# Tuning a minibinder against an *Acinetobacter* RusA endodeoxyribonuclease

A tryptophan lay on the strands at the heart of this binding site, with aliphatic side chains nearby and lysines and an arginine farther out. It belonged to the target, a RusA family crossover junction endodeoxyribonuclease from *Acinetobacter*. The binder was a 65-residue minibinder with three helices.

Target sequence: MIDGDTHYVSNNDAHLILGDSFIILKLPYGLSVNEIWRATIDERGVQRNSLSLSARNYKRNVHNIYKPLLDHIEFKKINELCEVRLIAQPPVKTKNYSAKTYPRYDIDNYPKLIIDSLKDLVFKDDNIFIHEQIQLAKPIENGCVWVSCVFMQEQSQDWLNRSVDFSWLAGR

Starting binder: MDKIERMLRNHASKLPLEEAIAGLDVTVDTARRAAGGRDTPALRRLKEVARMLRDEGLEEEARRQ

All structures and binding outcomes here were computed, and none were measured.

In the starting model, binder helix 2 lay across the target's strands, including the tryptophan, W146, while helix 1 rested by target Y8. Each round tested a mutation against the parent sequence, meaning the best design up to that point.

## Round 1: G23T

Binder G23, in helix 2, only grazed target W146. With threonine there, the design ranked far worse. T23 hydrogen-bonded to target H15 and pressed against both it and W146, but binder L15 lost target K26 and W146, and binder E18 stopped packing against target K138. The branched side chain probably needed more room than was available and displaced its neighbors.

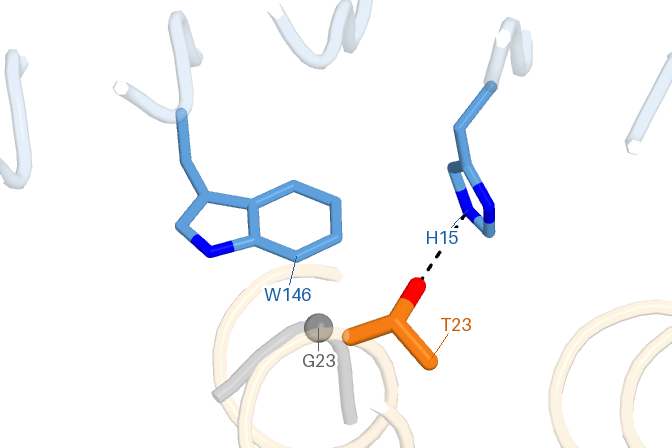
G23T near target H15 and W146, with the old side chain in gray, the new one in orange and target residues in blue. Dashes in these pictures mark polar contacts in a single prediction; the description keeps to bonds found in a majority of the models.

## Round 2: T27M

One turn along helix 2, binder T27 rested on target I24. Methionine left the ranking about the same. M27 reached target I17 instead, and binder I4 met target I2. Exchanging one hydrophobic partner for another apparently brought little net gain.

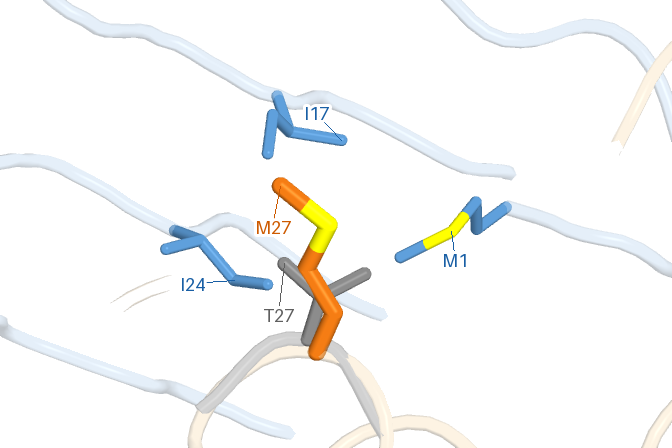
T27M with target M1, I17 and I24.

## Round 3: A35R

Binder A35, late in helix 2, had no lasting contact with the target. The arginine variant ranked level with the parent sequence, although R35 formed a salt bridge with target D20. An ion pair at an interface's edge competes with water, which may be why this one added so little.

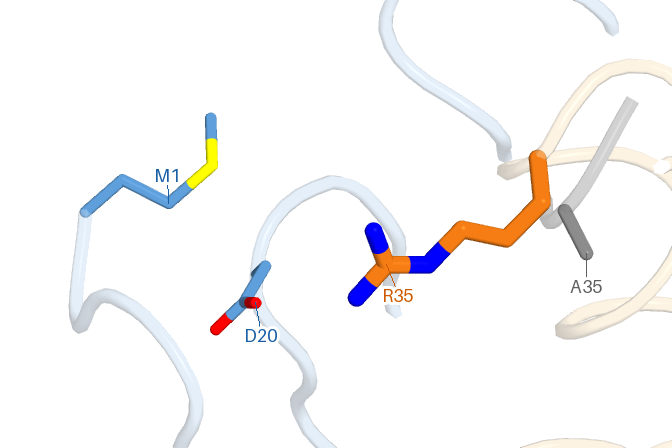
A35R with target M1 and D20.

## Round 4: R54E

This mutation reversed the charge of binder R54, a helix 3 residue with no steady partner on the target. It ranked far worse, and the binder could not be placed reliably. Interface contacts did not explain the drop, though the arginine may have supported the binder's own fold or charge balance.

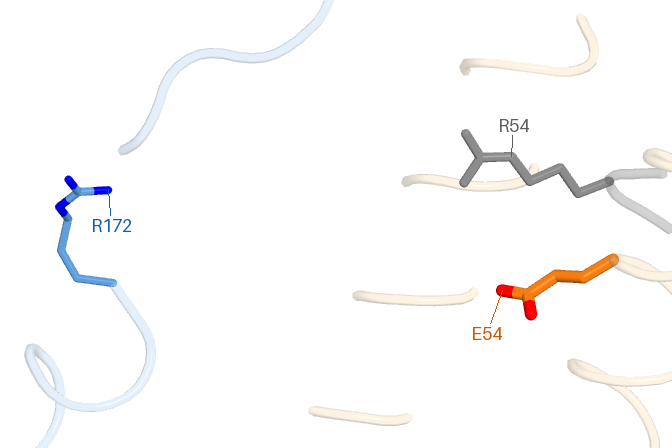
R54E with target R172.

## Round 5: T27Y

Tyrosine was next to replace binder T27, the neighbor of target I24. The ranking hardly moved. Y27 kept I24 and also covered target I17 and F22. Taken with methionine, this suggested that the position had room for bulk but gained little from it.

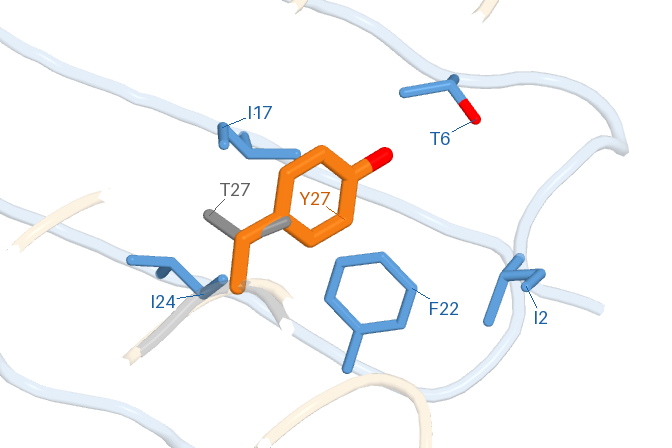
T27Y with target I2, T6, I17, F22 and I24.

## Round 6: E19K

Binder E19, early in helix 2, lay against target K26 and I140 and formed a salt bridge with K26. Lysine ranked far worse, leaving no dependable model of the complex. The likely cause was that an attraction to K26 had become a repulsion.

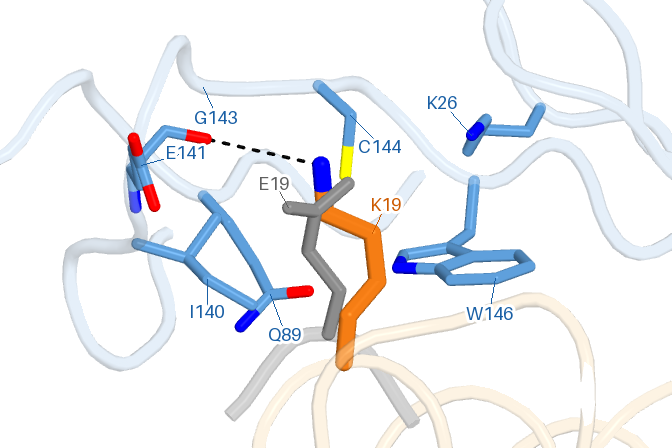
E19K with target K26, Q89, I140, C144 and W146 among the residues shown.

## Round 7: R38P

Binder R38 sat in the loop between helices 2 and 3, making no persistent target contact. Proline ranked much like the parent sequence. P38 also stayed clear of the target. Elsewhere, binder A34 met target V150 and binder L46 met target I2, while binder R32 approached the like-charged target R85. The loop seemed to accept proline's restricted backbone.

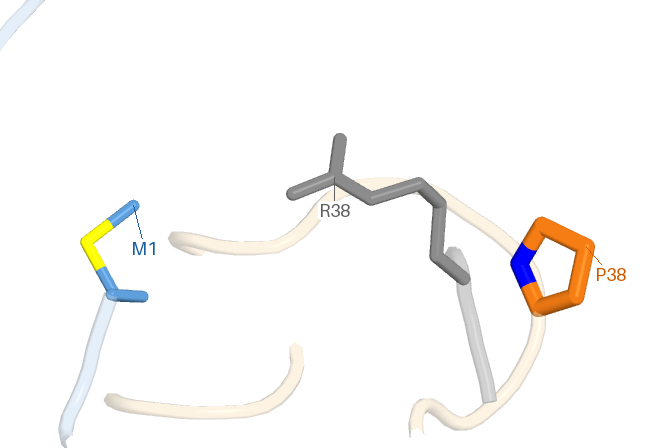
R38P with target M1.

## Round 8: R38G

The same unengaged loop residue, binder R38, was changed to glycine. This design ranked far worse, and its position on the target became uncertain. Since proline had been tolerated, the missing positive charge was an unlikely cause. Glycine's flexibility may have loosened the loop that held the helices in place.

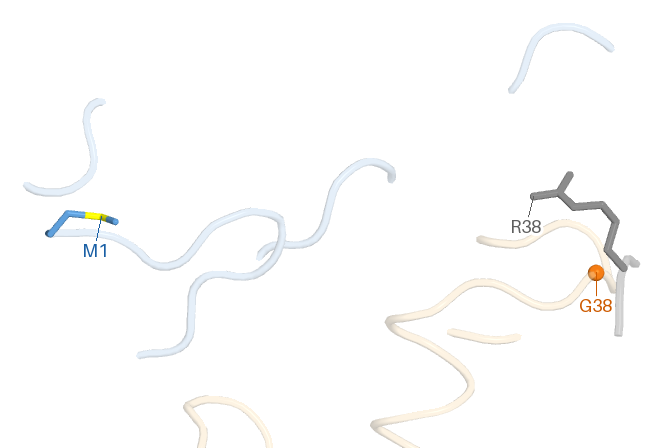
R38G with target M1.

## Round 9: R38E

Glutamate then replaced binder R38, reversing a charge that had no regular target partner. The design ranked neither better nor worse, and E38 likewise found no partner. This supported the inference that backbone restraint mattered more here than charge.

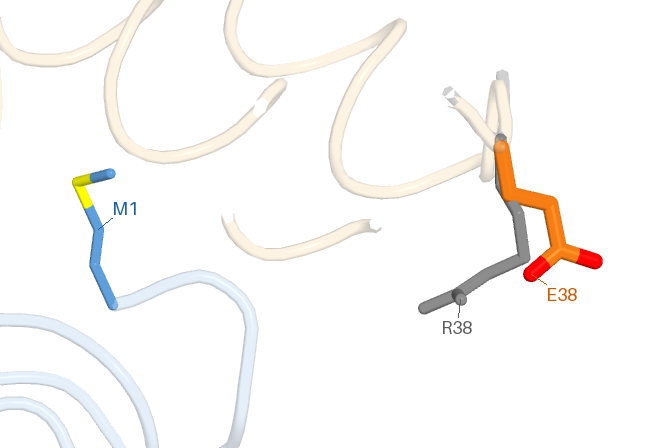
R38E with target M1.

## Round 10: L15I

Binder L15, in the loop between helices 1 and 2, leaned on target K26 and W146. Its isomer isoleucine ranked worse. I15 kept W146 but lost K26, and binder R32 moved near the similarly positive target R85. Branching closer to the backbone probably fitted this spot less well.

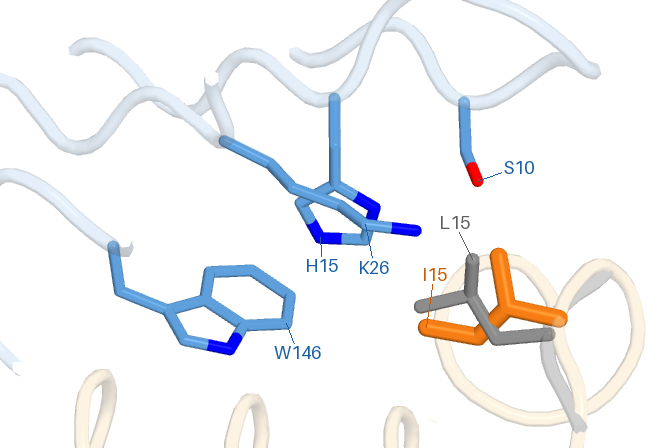
L15I with target S10, H15, K26 and W146.

## Round 11: N10D

In helix 1, binder N10 lay against target Y8. Aspartate ranked better, so N10D became the parent sequence. D10 kept that packing and added a hydrogen bond to Y8, plausibly because a carboxylate is a strong acceptor for a tyrosine hydroxyl. Binder K14 also settled against target S10 and bonded to its backbone, while binder H11 stopped packing on Y8 and binder L15 left target K26.

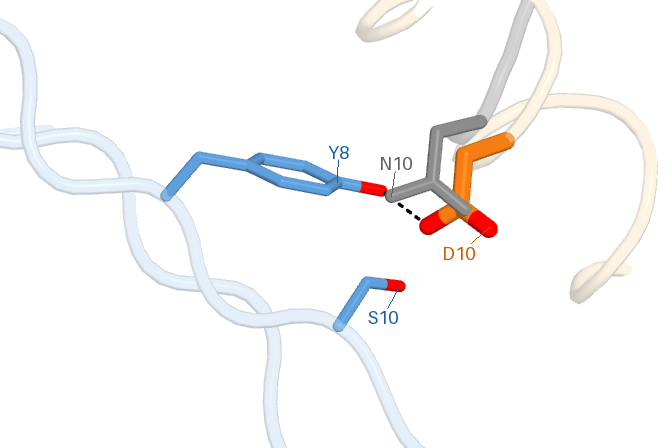
N10D with target Y8 and S10.

## Round 12: H11L

In the new parent sequence, binder H11 of helix 1 touched and hydrogen-bonded to target H15, and its backbone bonded to target Y8. Leucine ranked better, and N10D/H11L was carried forward. L11 kept the backbone bond but gave up target H15, against which binder L15 now packed. Leucine favors helices and may have steadied this one while letting L15 settle in.

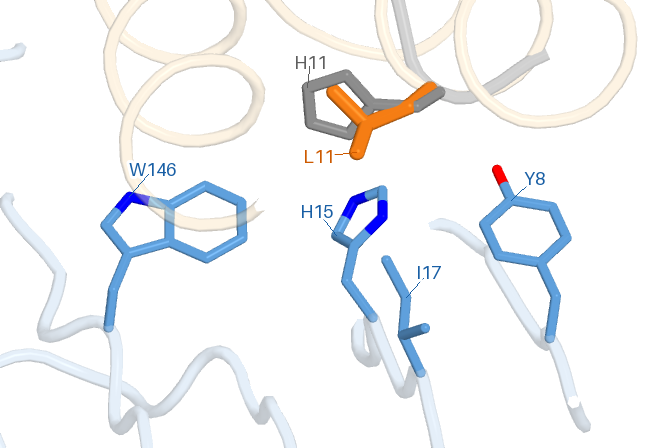
H11L with target Y8, H15, I17 and W146.

## Round 13: L46F

Binder L46, in helix 3, just brushed target I2. Phenylalanine made the design rank worse. F46 packed against I2, and binder R33 gained a bond to the backbone of target S148. However, binder M7 lost target I2, binder V26 lost target I24, and binder A42 lost target D3. The ring probably crowded out established contacts.

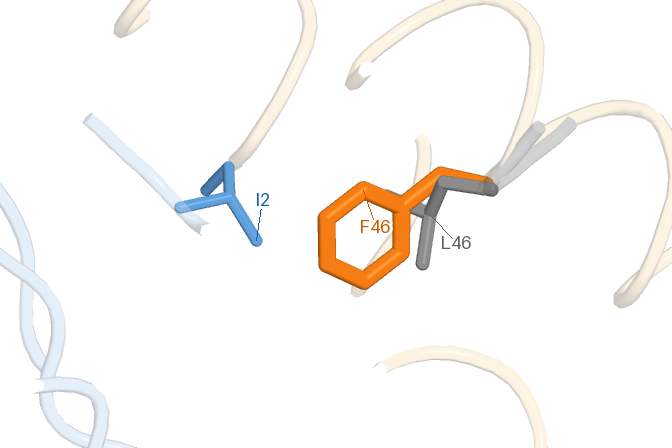
L46F with target I2.

## Round 14: V26I

Midway along helix 2, binder V26 nestled among target I24, I87 and W146. Isoleucine ranked about the same. I26 retained I87 and W146 and traded I24 for target V147 and S148, while binder R33 gained a salt bridge with target E83. The patch seemed to suit either branched hydrophobic residue.

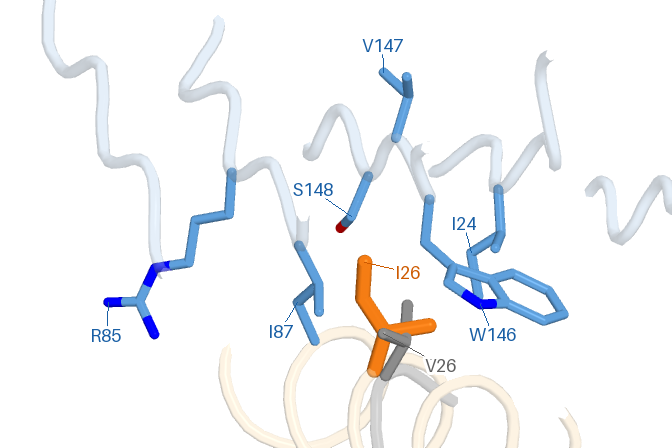
V26I with target I24, R85, I87, W146, V147 and S148.

## Round 15: E19R

Binder E19 still paired with target K26 and now lay against target C144 as well as I140. With arginine, the design ranked far worse. R19 touched target K26, I140 and W146 and bonded to the backbone of target E141, but it set a positive charge beside K26. Helix 1 contacts also shifted, with binder K3 and L11 losing their bonds to target G4 and Y8. As with lysine, replacing the salt bridge with repulsion was the likely cost.

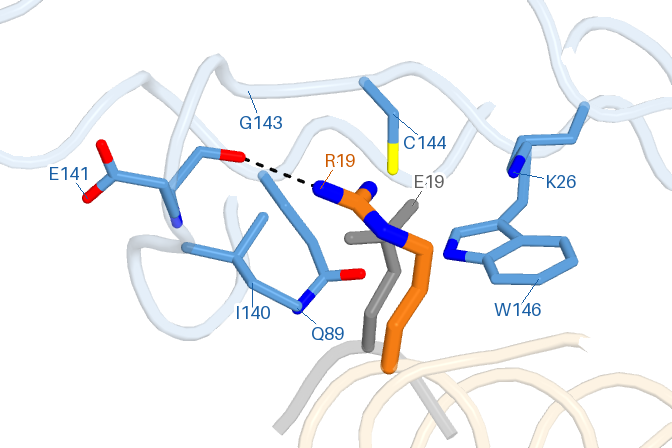
E19R with target K26, I140, E141 and W146 among the residues shown.

## Round 16: V26S

Serine replaced binder V26 in its seat among target I24, I87 and W146. The result ranked far worse. S26 merely skimmed those residues and target S148, and binder A42 lost target D3. Unlike valine or isoleucine, a small polar side chain probably left this hydrophobic patch underfilled.

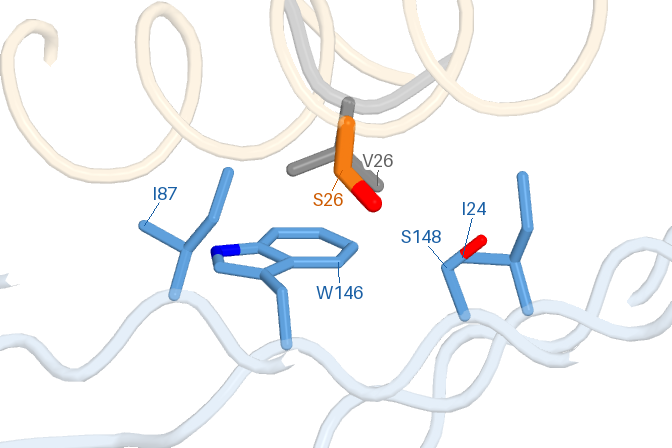
V26S with target I24, I87, W146 and S148.

## The final design: N10D/H11L

The best design overall carried N10D/H11L. It ranked far better than the start, and its interface was predicted with confidence.

Final binder: MDKIERMLRDLASKLPLEEAIAGLDVTVDTARRAAGGRDTPALRRLKEVARMLRDEGLEEEARRQ

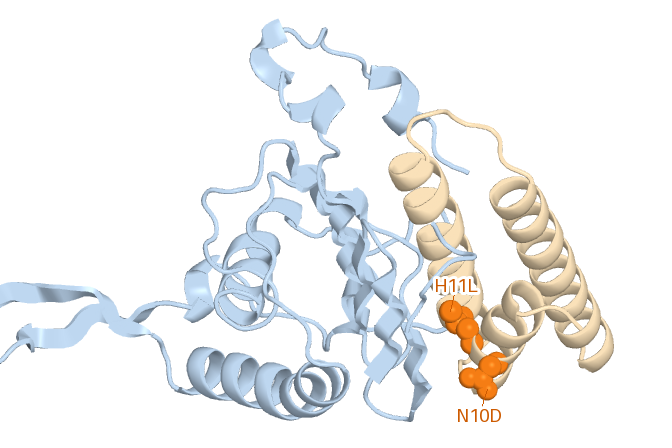
The final complex, with the target in pale blue, the binder in pale orange and the N10D/H11L side chains as orange spheres.

## What this target wants from a binder

The predictions favored a snug hydrophobic center over target I24, I87 and W146, with valine or isoleucine at binder position 26, glycine at 23 and leucine at 15. Around it, they favored glutamate at binder position 19 facing target K26, aspartate at 10 facing target Y8, and leucine at 11.

Other modelled contacts were never varied, so their importance remained untested. These included binder E18 with target K138, binder A22 with target W146, binder D29 with target R85, and binder T30 and R33 with target S148.

The predictions argued against a positive charge at binder position 19, serine at 26, added bulk at 23 or 46, isoleucine at 15, glycine at 38 and glutamate at 54. Extra contacts from positions 27 and 35 brought no clear benefit. A new contact was therefore best judged alongside whatever the rest of the interface gave up for it.